# Side-chain swaps in a minibinder against a bacterial response regulator

The target is a bacterial response regulator.

Target sequence: MGRLALDDGARKVLVVDDDADWREFLRVSLEDLGYETTEAADGQEALDSLKRGERFGVMLLDLNMPGMSGLEVVEKLPRAATTPRIVFLTSAAAQDVGSALMSGPHYYLPKGASRDQLSLLLQSLGV

Starting minibinder: MRYEEVTFTISMREFLRGLERIGHAELHAELARRVYPDAPNALAIVRPRGDNLDVTVVREAPPQ

Computed backbone of the complex, before any changes:
Amino acid sequence: MGRLALDDGARKVLVVDDDADWREFLRVSLEDLGYETTEAADGQEALDSLKRGERFGVMLLDLNMPGMSGLEVVEKLPRAATTPRIVFLTSAAAQDVGSALMSGPHYYLPKGASRDQLSLLLQSLGV
Amino acid sequence: MRYEEVTFTISMREFLRGLERIGHAELHAELARRVYPDAPNALAIVRPRGDNLDVTVVREAPPQ
Repeated sequence: MGRLALDDGARKVLVVDDDADWREFLRVSLEDLGYETTEAADGQEALDSLKRGERFGVMLLDLNMPGMSGLEVVEKLPRAATTPRIVFLTSAAAQDVGSALMSGPHYYLPKGASRDQLSLLLQSLGV
Repeated sequence: MRYEEVTFTISMREFLRGLERIGHAELHAELARRVYPDAPNALAIVRPRGDNLDVTVVREAPPQ
């Protein structure tokens, strides 16, 4: 058990999307790639996970969710918690993608990434 | 496993116009093909930098 094992939060992924089939695909794909996942079906569940102090290397965050949007999640992130890297993984309209990209130095990909592309994403982010 | 990537810059305006014109998946595939035309699984990842966007295209390096 080394310092890299103590930094295992980087191998944890928070998957935030109201589409249960898409969340299941992401969970299975990421776990097959060796990552631990936590799912959230809406923005409040995502915030609750972060407020509980669970650490994540990456949050895969949809923009268009009922109730609380992905942009609202970003605005409400706990100040004291370690903020994961945020990847907007979405099919939102161009205006909303533009707003998300302007909200901070976050990443963007469309929904529909394959398992191999998820591996490329996480490798590129260093996780 | 070996990965390789290249980063280039486009304007936010050009990116959003492309997204409107051809949609999410096709735009990202087109951006990836600019760098690795022979790698259909290459991934284009977009991140803002000032008034522009950095597009990083990532692929698994071919076997030696």

Binding has not been measured; all structures and effects described here are computed predictions.

## Variant 1: M12->L

The swap M12->L changes a residue in the binder's first helix that rests against target L101. Affinity is expected to stay about the same, so the starting design remains the running best. Leucine touches target M102 instead, suggesting that one hydrophobic contact can substitute for another here.

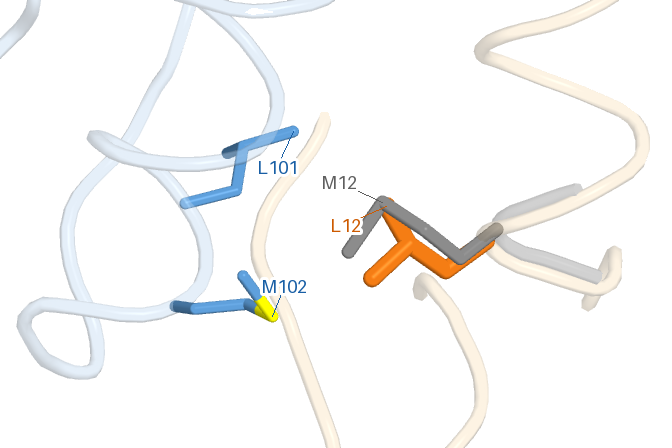
M12->L beside target L101 and M102, with the old side chain gray, the new one orange and target residues blue. These views use one predicted model apiece and draw its polar contacts as dashes; the text counts only contacts that most of the models share.

## Variant 2: F15->I

In the same helix, F15->I replaces a ring lying against target L101 and Y108. This swap is expected to reduce affinity sharply. Isoleucine only grazes L101 and misses Y108, while binder L16 and E20 lose contact with target A94. The shorter, branched side chain probably cannot span the surface that phenylalanine covers.

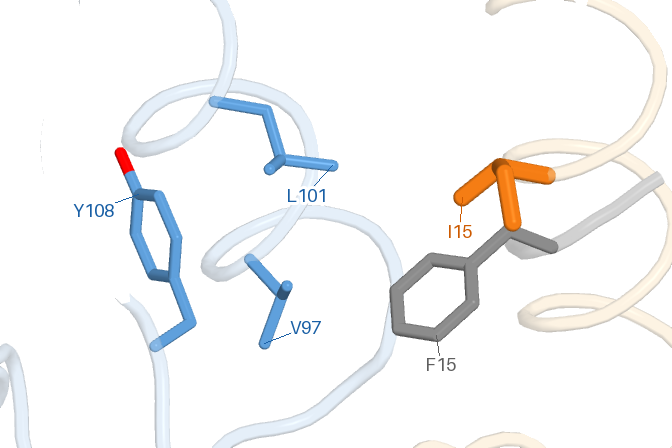
F15->I with target V97, L101 and Y108.

## Variant 3: V46->F

Binder V46, in the second strand, forms a backbone-to-backbone hydrogen bond with target Y108. With V46->F, a reduction in affinity is expected. Phenylalanine keeps the bond and adds packing against Y108, but binder H28 loses that tyrosine, and binder R47 loses target P105. The ring may displace its neighbours.

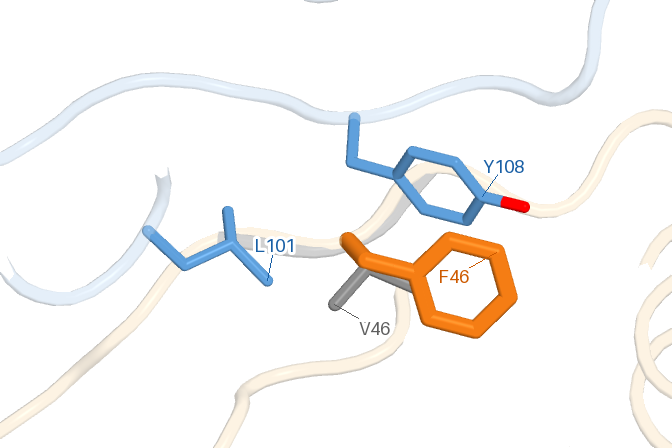
V46->F near target L101 and Y108.

## Variant 4: V46->W

V46->W puts a still larger ring in place of the valine paired with target Y108. The expected loss of affinity is large. Tryptophan retains the backbone bond and touches Y108, but the tyrosine loses its contact with binder F15 and its hydrogen bond to binder H24. Crowding around Y108 would explain both aromatic results.

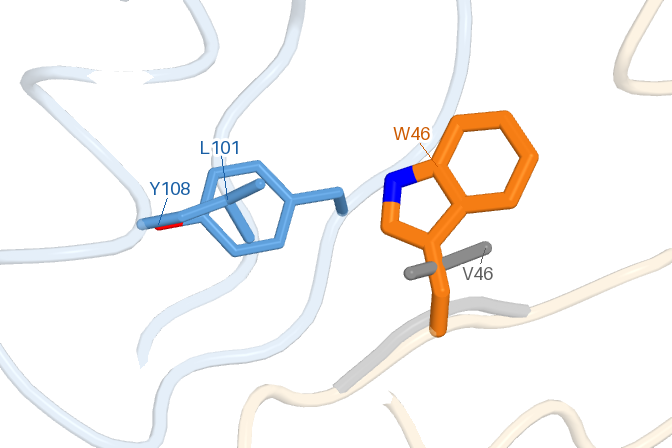
V46->W near target L101 and Y108.

## Variant 5: L53->Y

On the binder's third strand, L53->Y alters another residue touching target L101. Affinity is expected to fall steeply. Tyrosine still reaches L101, but binder F15, L16 and E20 lose contacts with target Y108, G98 and A94, respectively. Its bulk plausibly disturbs the seating of the first helix.

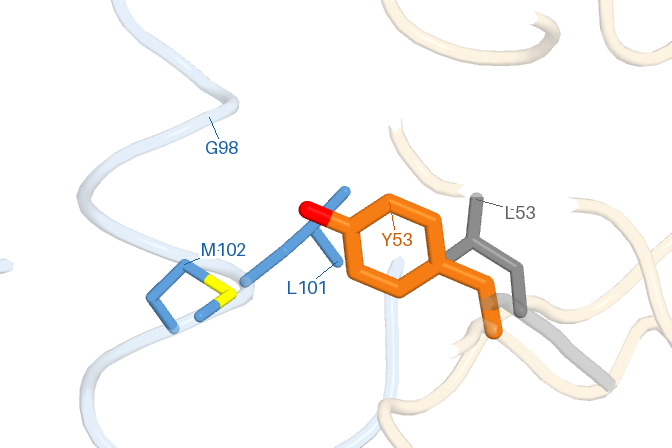
L53->Y with target G98, L101 and M102.

## Variant 6: I45->A

I45->A trims a second-strand side chain that sits against target Y107 and L121. The swap is expected to reduce affinity. Alanine touches target L109 but reaches neither former partner, so a lone methyl group probably leaves this hydrophobic patch underfilled.

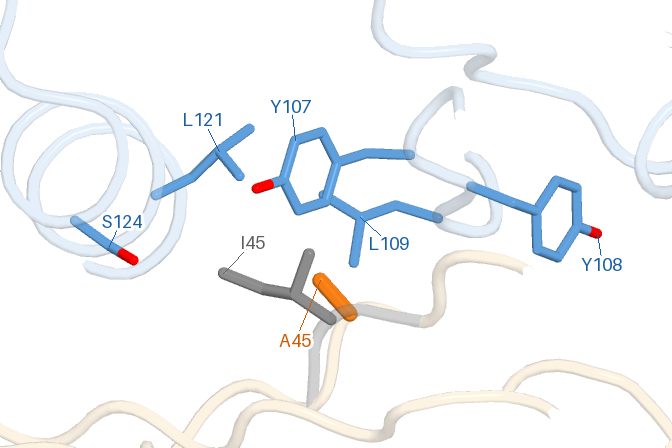
I45->A among target Y107, Y108, L109, L121 and S124.

## Variant 7: A44->G

Next along the strand, A44->G removes the methyl group of a residue that only brushes target L109. Weaker binding is predicted. Glycine lightly touches target Y108 and L109, and contacts appear elsewhere, so the contacts do not explain the loss. Glycine's flexibility may destabilize the strand.

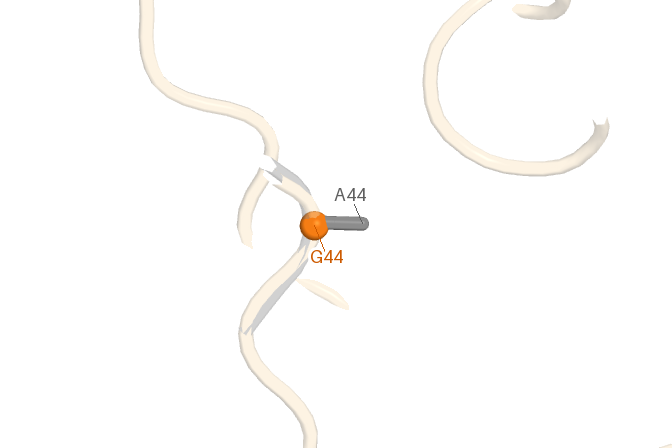
A44->G in close-up, with no target residue near enough to be drawn.

## Variant 8: A25->G

Binder A25, in the second helix, has no consistent contact with the target. The swap A25->G is expected to enhance affinity, and this variant becomes the running best. Glycine just reaches target P110, while binder V46 gains packing against target Y108 and binder H24 loses it. Removing the methyl may let the helix settle closer, though these contacts offer only weak support.

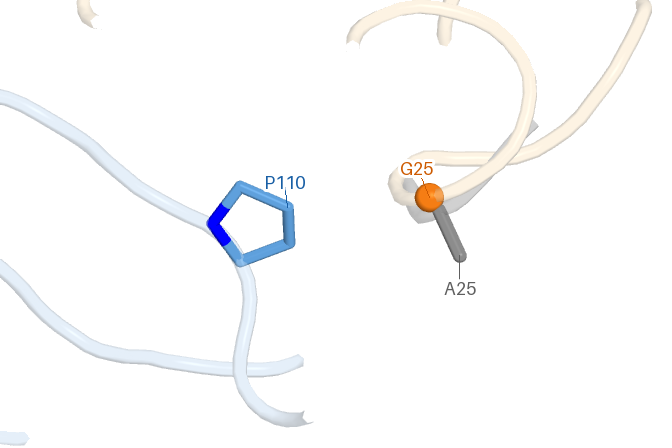
A25->G beside target P110.

## Variant 9: L43->I

L43->I reshapes a second-strand residue that contacts target L109, Q117, L120 and L121. Enhanced affinity is expected, so the swap joins A25->G in the running best. Isoleucine gives up L109 but keeps the others, and binder M1, F15 and L16 gain contacts with target L120, V97 and A94, respectively. Branching at the beta carbon generally suits strands, and may steady this one while preserving its hydrophobic character.

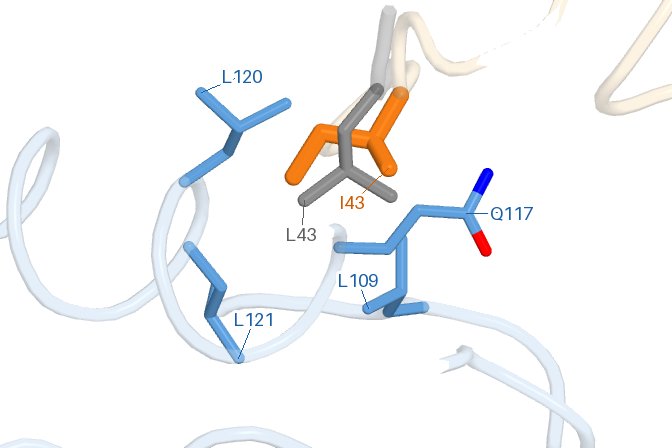
L43->I with target L109, Q117, L120 and L121.

## Variant 10: R59->P

In the third strand, R59->P replaces an arginine in marginal contact with target L120. Affinity is expected to drop. Proline touches L120 just as lightly, but binder M1 loses L120, and binder Y3 loses its packing and hydrogen bond with target Q123. Proline restricts the backbone and lacks an amide hydrogen, so it may distort the sheet that positions the binder's N-terminus.

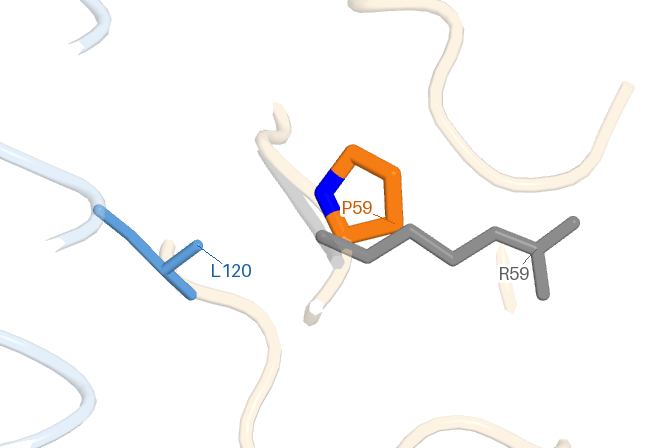
R59->P beside target L120.

## Variant 11: E5->S

E5->S shortens a first-strand residue that hydrogen-bonds to target S124. Predicted affinity is essentially unchanged, and the running best keeps glutamate. Serine makes no lasting target contact. The original bond probably contributes little, as is common where water competes for polar groups.

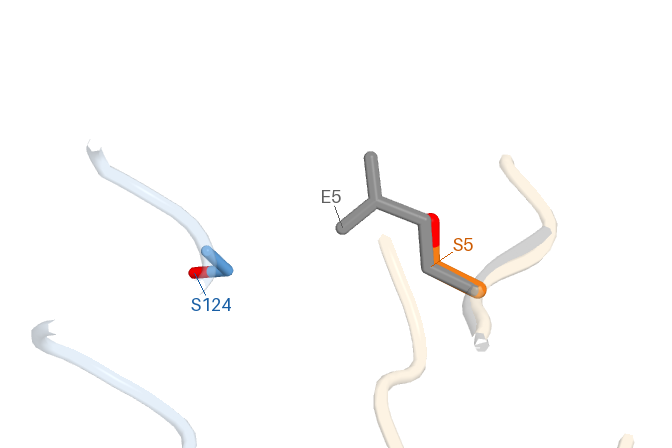
E5->S beside target S124.

## Variant 12: H24->N

Binder H24, in the second helix, touches target S91, Y108 and P110, and hydrogen-bonds to Y108 and the backbone of target S91 and A92. H24->N is expected to leave affinity much as it is, and is not carried forward. Asparagine keeps the A92 and Y108 bonds and the P110 contact. Binder H28 and P48 regain target Y108 and P105, perhaps offsetting contacts that the first helix loses with target A94 and V97.

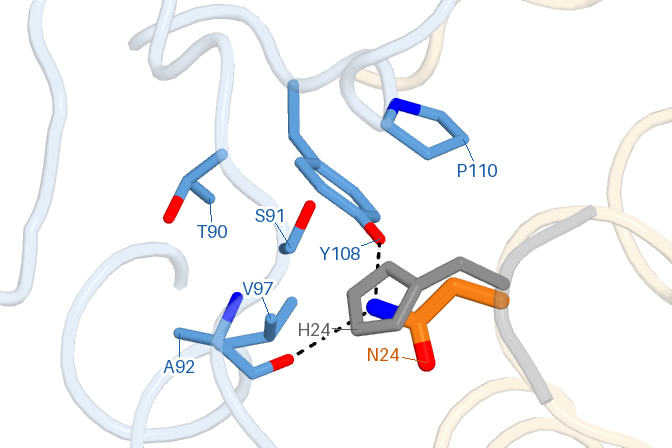
H24->N among target S91, A92, Y108 and P110.

## Variant 13: I43->N

I43->N puts a polar amide where isoleucine meets target Q117, L120 and L121. This variant is expected to have reduced affinity. Asparagine hydrogen-bonds to Q117 and still touches L121, but loses L120. The new bond apparently does not repay the cost of placing a polar group among leucines.

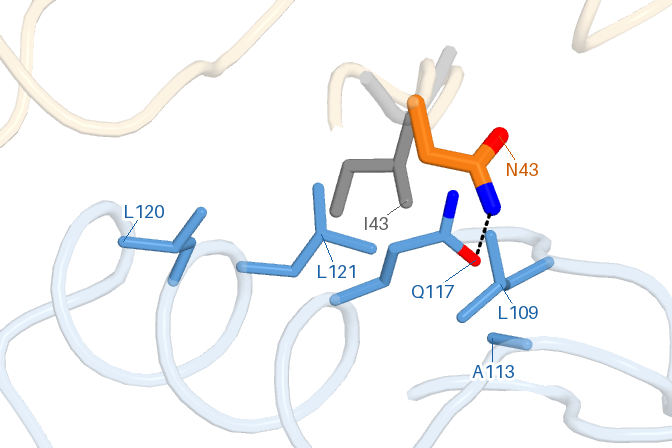
I43->N with target L109, Q117, L120 and L121.

## Variant 14: V46->F alongside G25 and I43

V46->F returns in the current running best, where valine both packs against target Y108 and bonds to its backbone. Here the swap is expected to reduce affinity greatly. Phenylalanine keeps both interactions, yet binder Y3, E5 and N41 lose hydrogen bonds to target Q123, S124 and Q117. Extra bulk again seems to disturb the fit elsewhere.

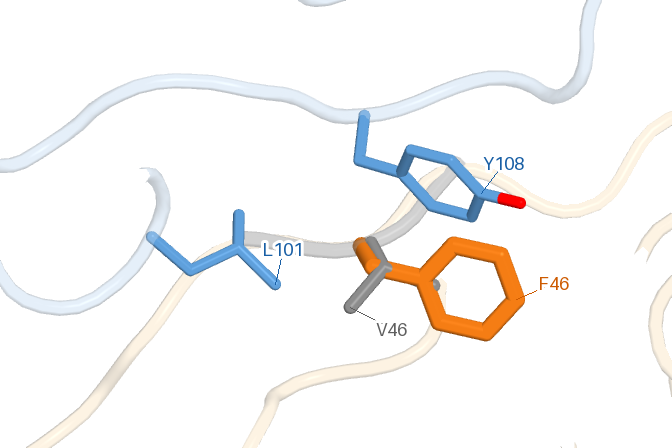
V46->F with target L101 and Y108.

## Variant 15: H24->S

H24->S removes the ring of the histidine that contacts target S91, A92, Y108 and P110. The swap is expected to enhance affinity and enters the running best. Serine keeps only the Y108 hydrogen bond and P110 contact. Binder H28, I43 and P48 pick up target Y108, L109 and P105, although some first-helix contacts and binder R47's bond to target Y107 disappear. Being smaller than histidine or asparagine, serine may allow a better overall fit while still bonding to Y108.

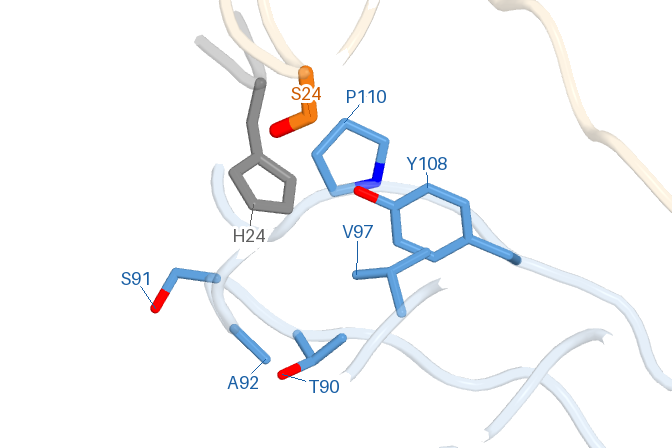
H24->S among target S91, A92, Y108 and P110.

## Variant 16: I45->W

I45->W enlarges the strand residue resting on target Y107 and L121. Reduced affinity is expected, so isoleucine stays. Tryptophan keeps both partners and adds target L109 and S124, but binder I43 loses L121. Together with the alanine result, this suggests a site suited to a medium-sized side chain.

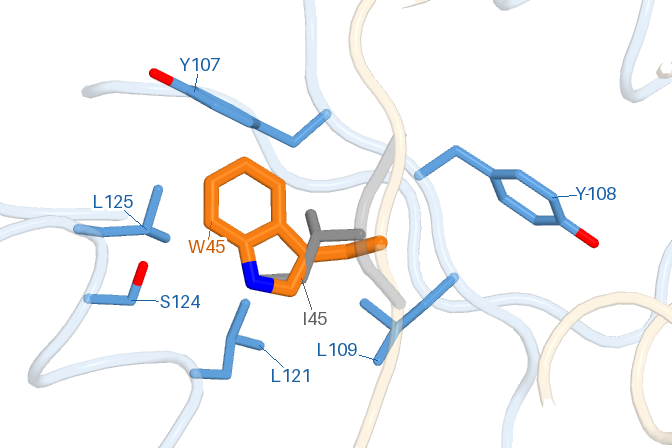
I45->W among target Y107, L109, L121 and S124.

## The final design: H24->S, A25->G and L43->I

The overall best carries these three swaps, which together are expected to enhance affinity greatly over the starting design.

Final sequence: MRYEEVTFTISMREFLRGLERIGSGELHAELARRVYPDAPNAIAIVRPRGDNLDVTVVREAPPQ

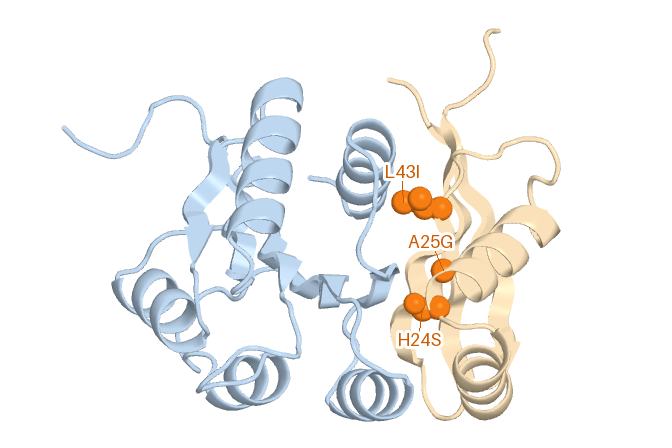
The final complex, with the target pale blue, the binder pale orange and side chains that differ from the start shown as orange spheres.

## What this target wants from a binder

The predictions favor a binder strand that pairs with the backbone of target Y108 and carries moderately sized, branched hydrophobic side chains. Binder I43 and I45 cover the patch around target Y107, L109, L120 and L121, while binder V46 leaves room around Y108. Against target L101, the preferred binder residues are phenylalanine at 15 and leucine at 53.

Near target P110, the predictions favor small residues in the binder's second helix: serine at 24, hydrogen-bonded to target Y108, and glycine at 25. Binder positions 5 and 12 tolerate the swaps tried.

Within the binder, the predictions argue against aromatic bulk at 45, 46 or 53, shrinking F15 or I45, a polar amide at 43, and strand-disrupting residues such as glycine at 44 or proline at 59. A new contact can still accompany lower predicted affinity, so each swap is best judged together with what the rest of the interface gives up.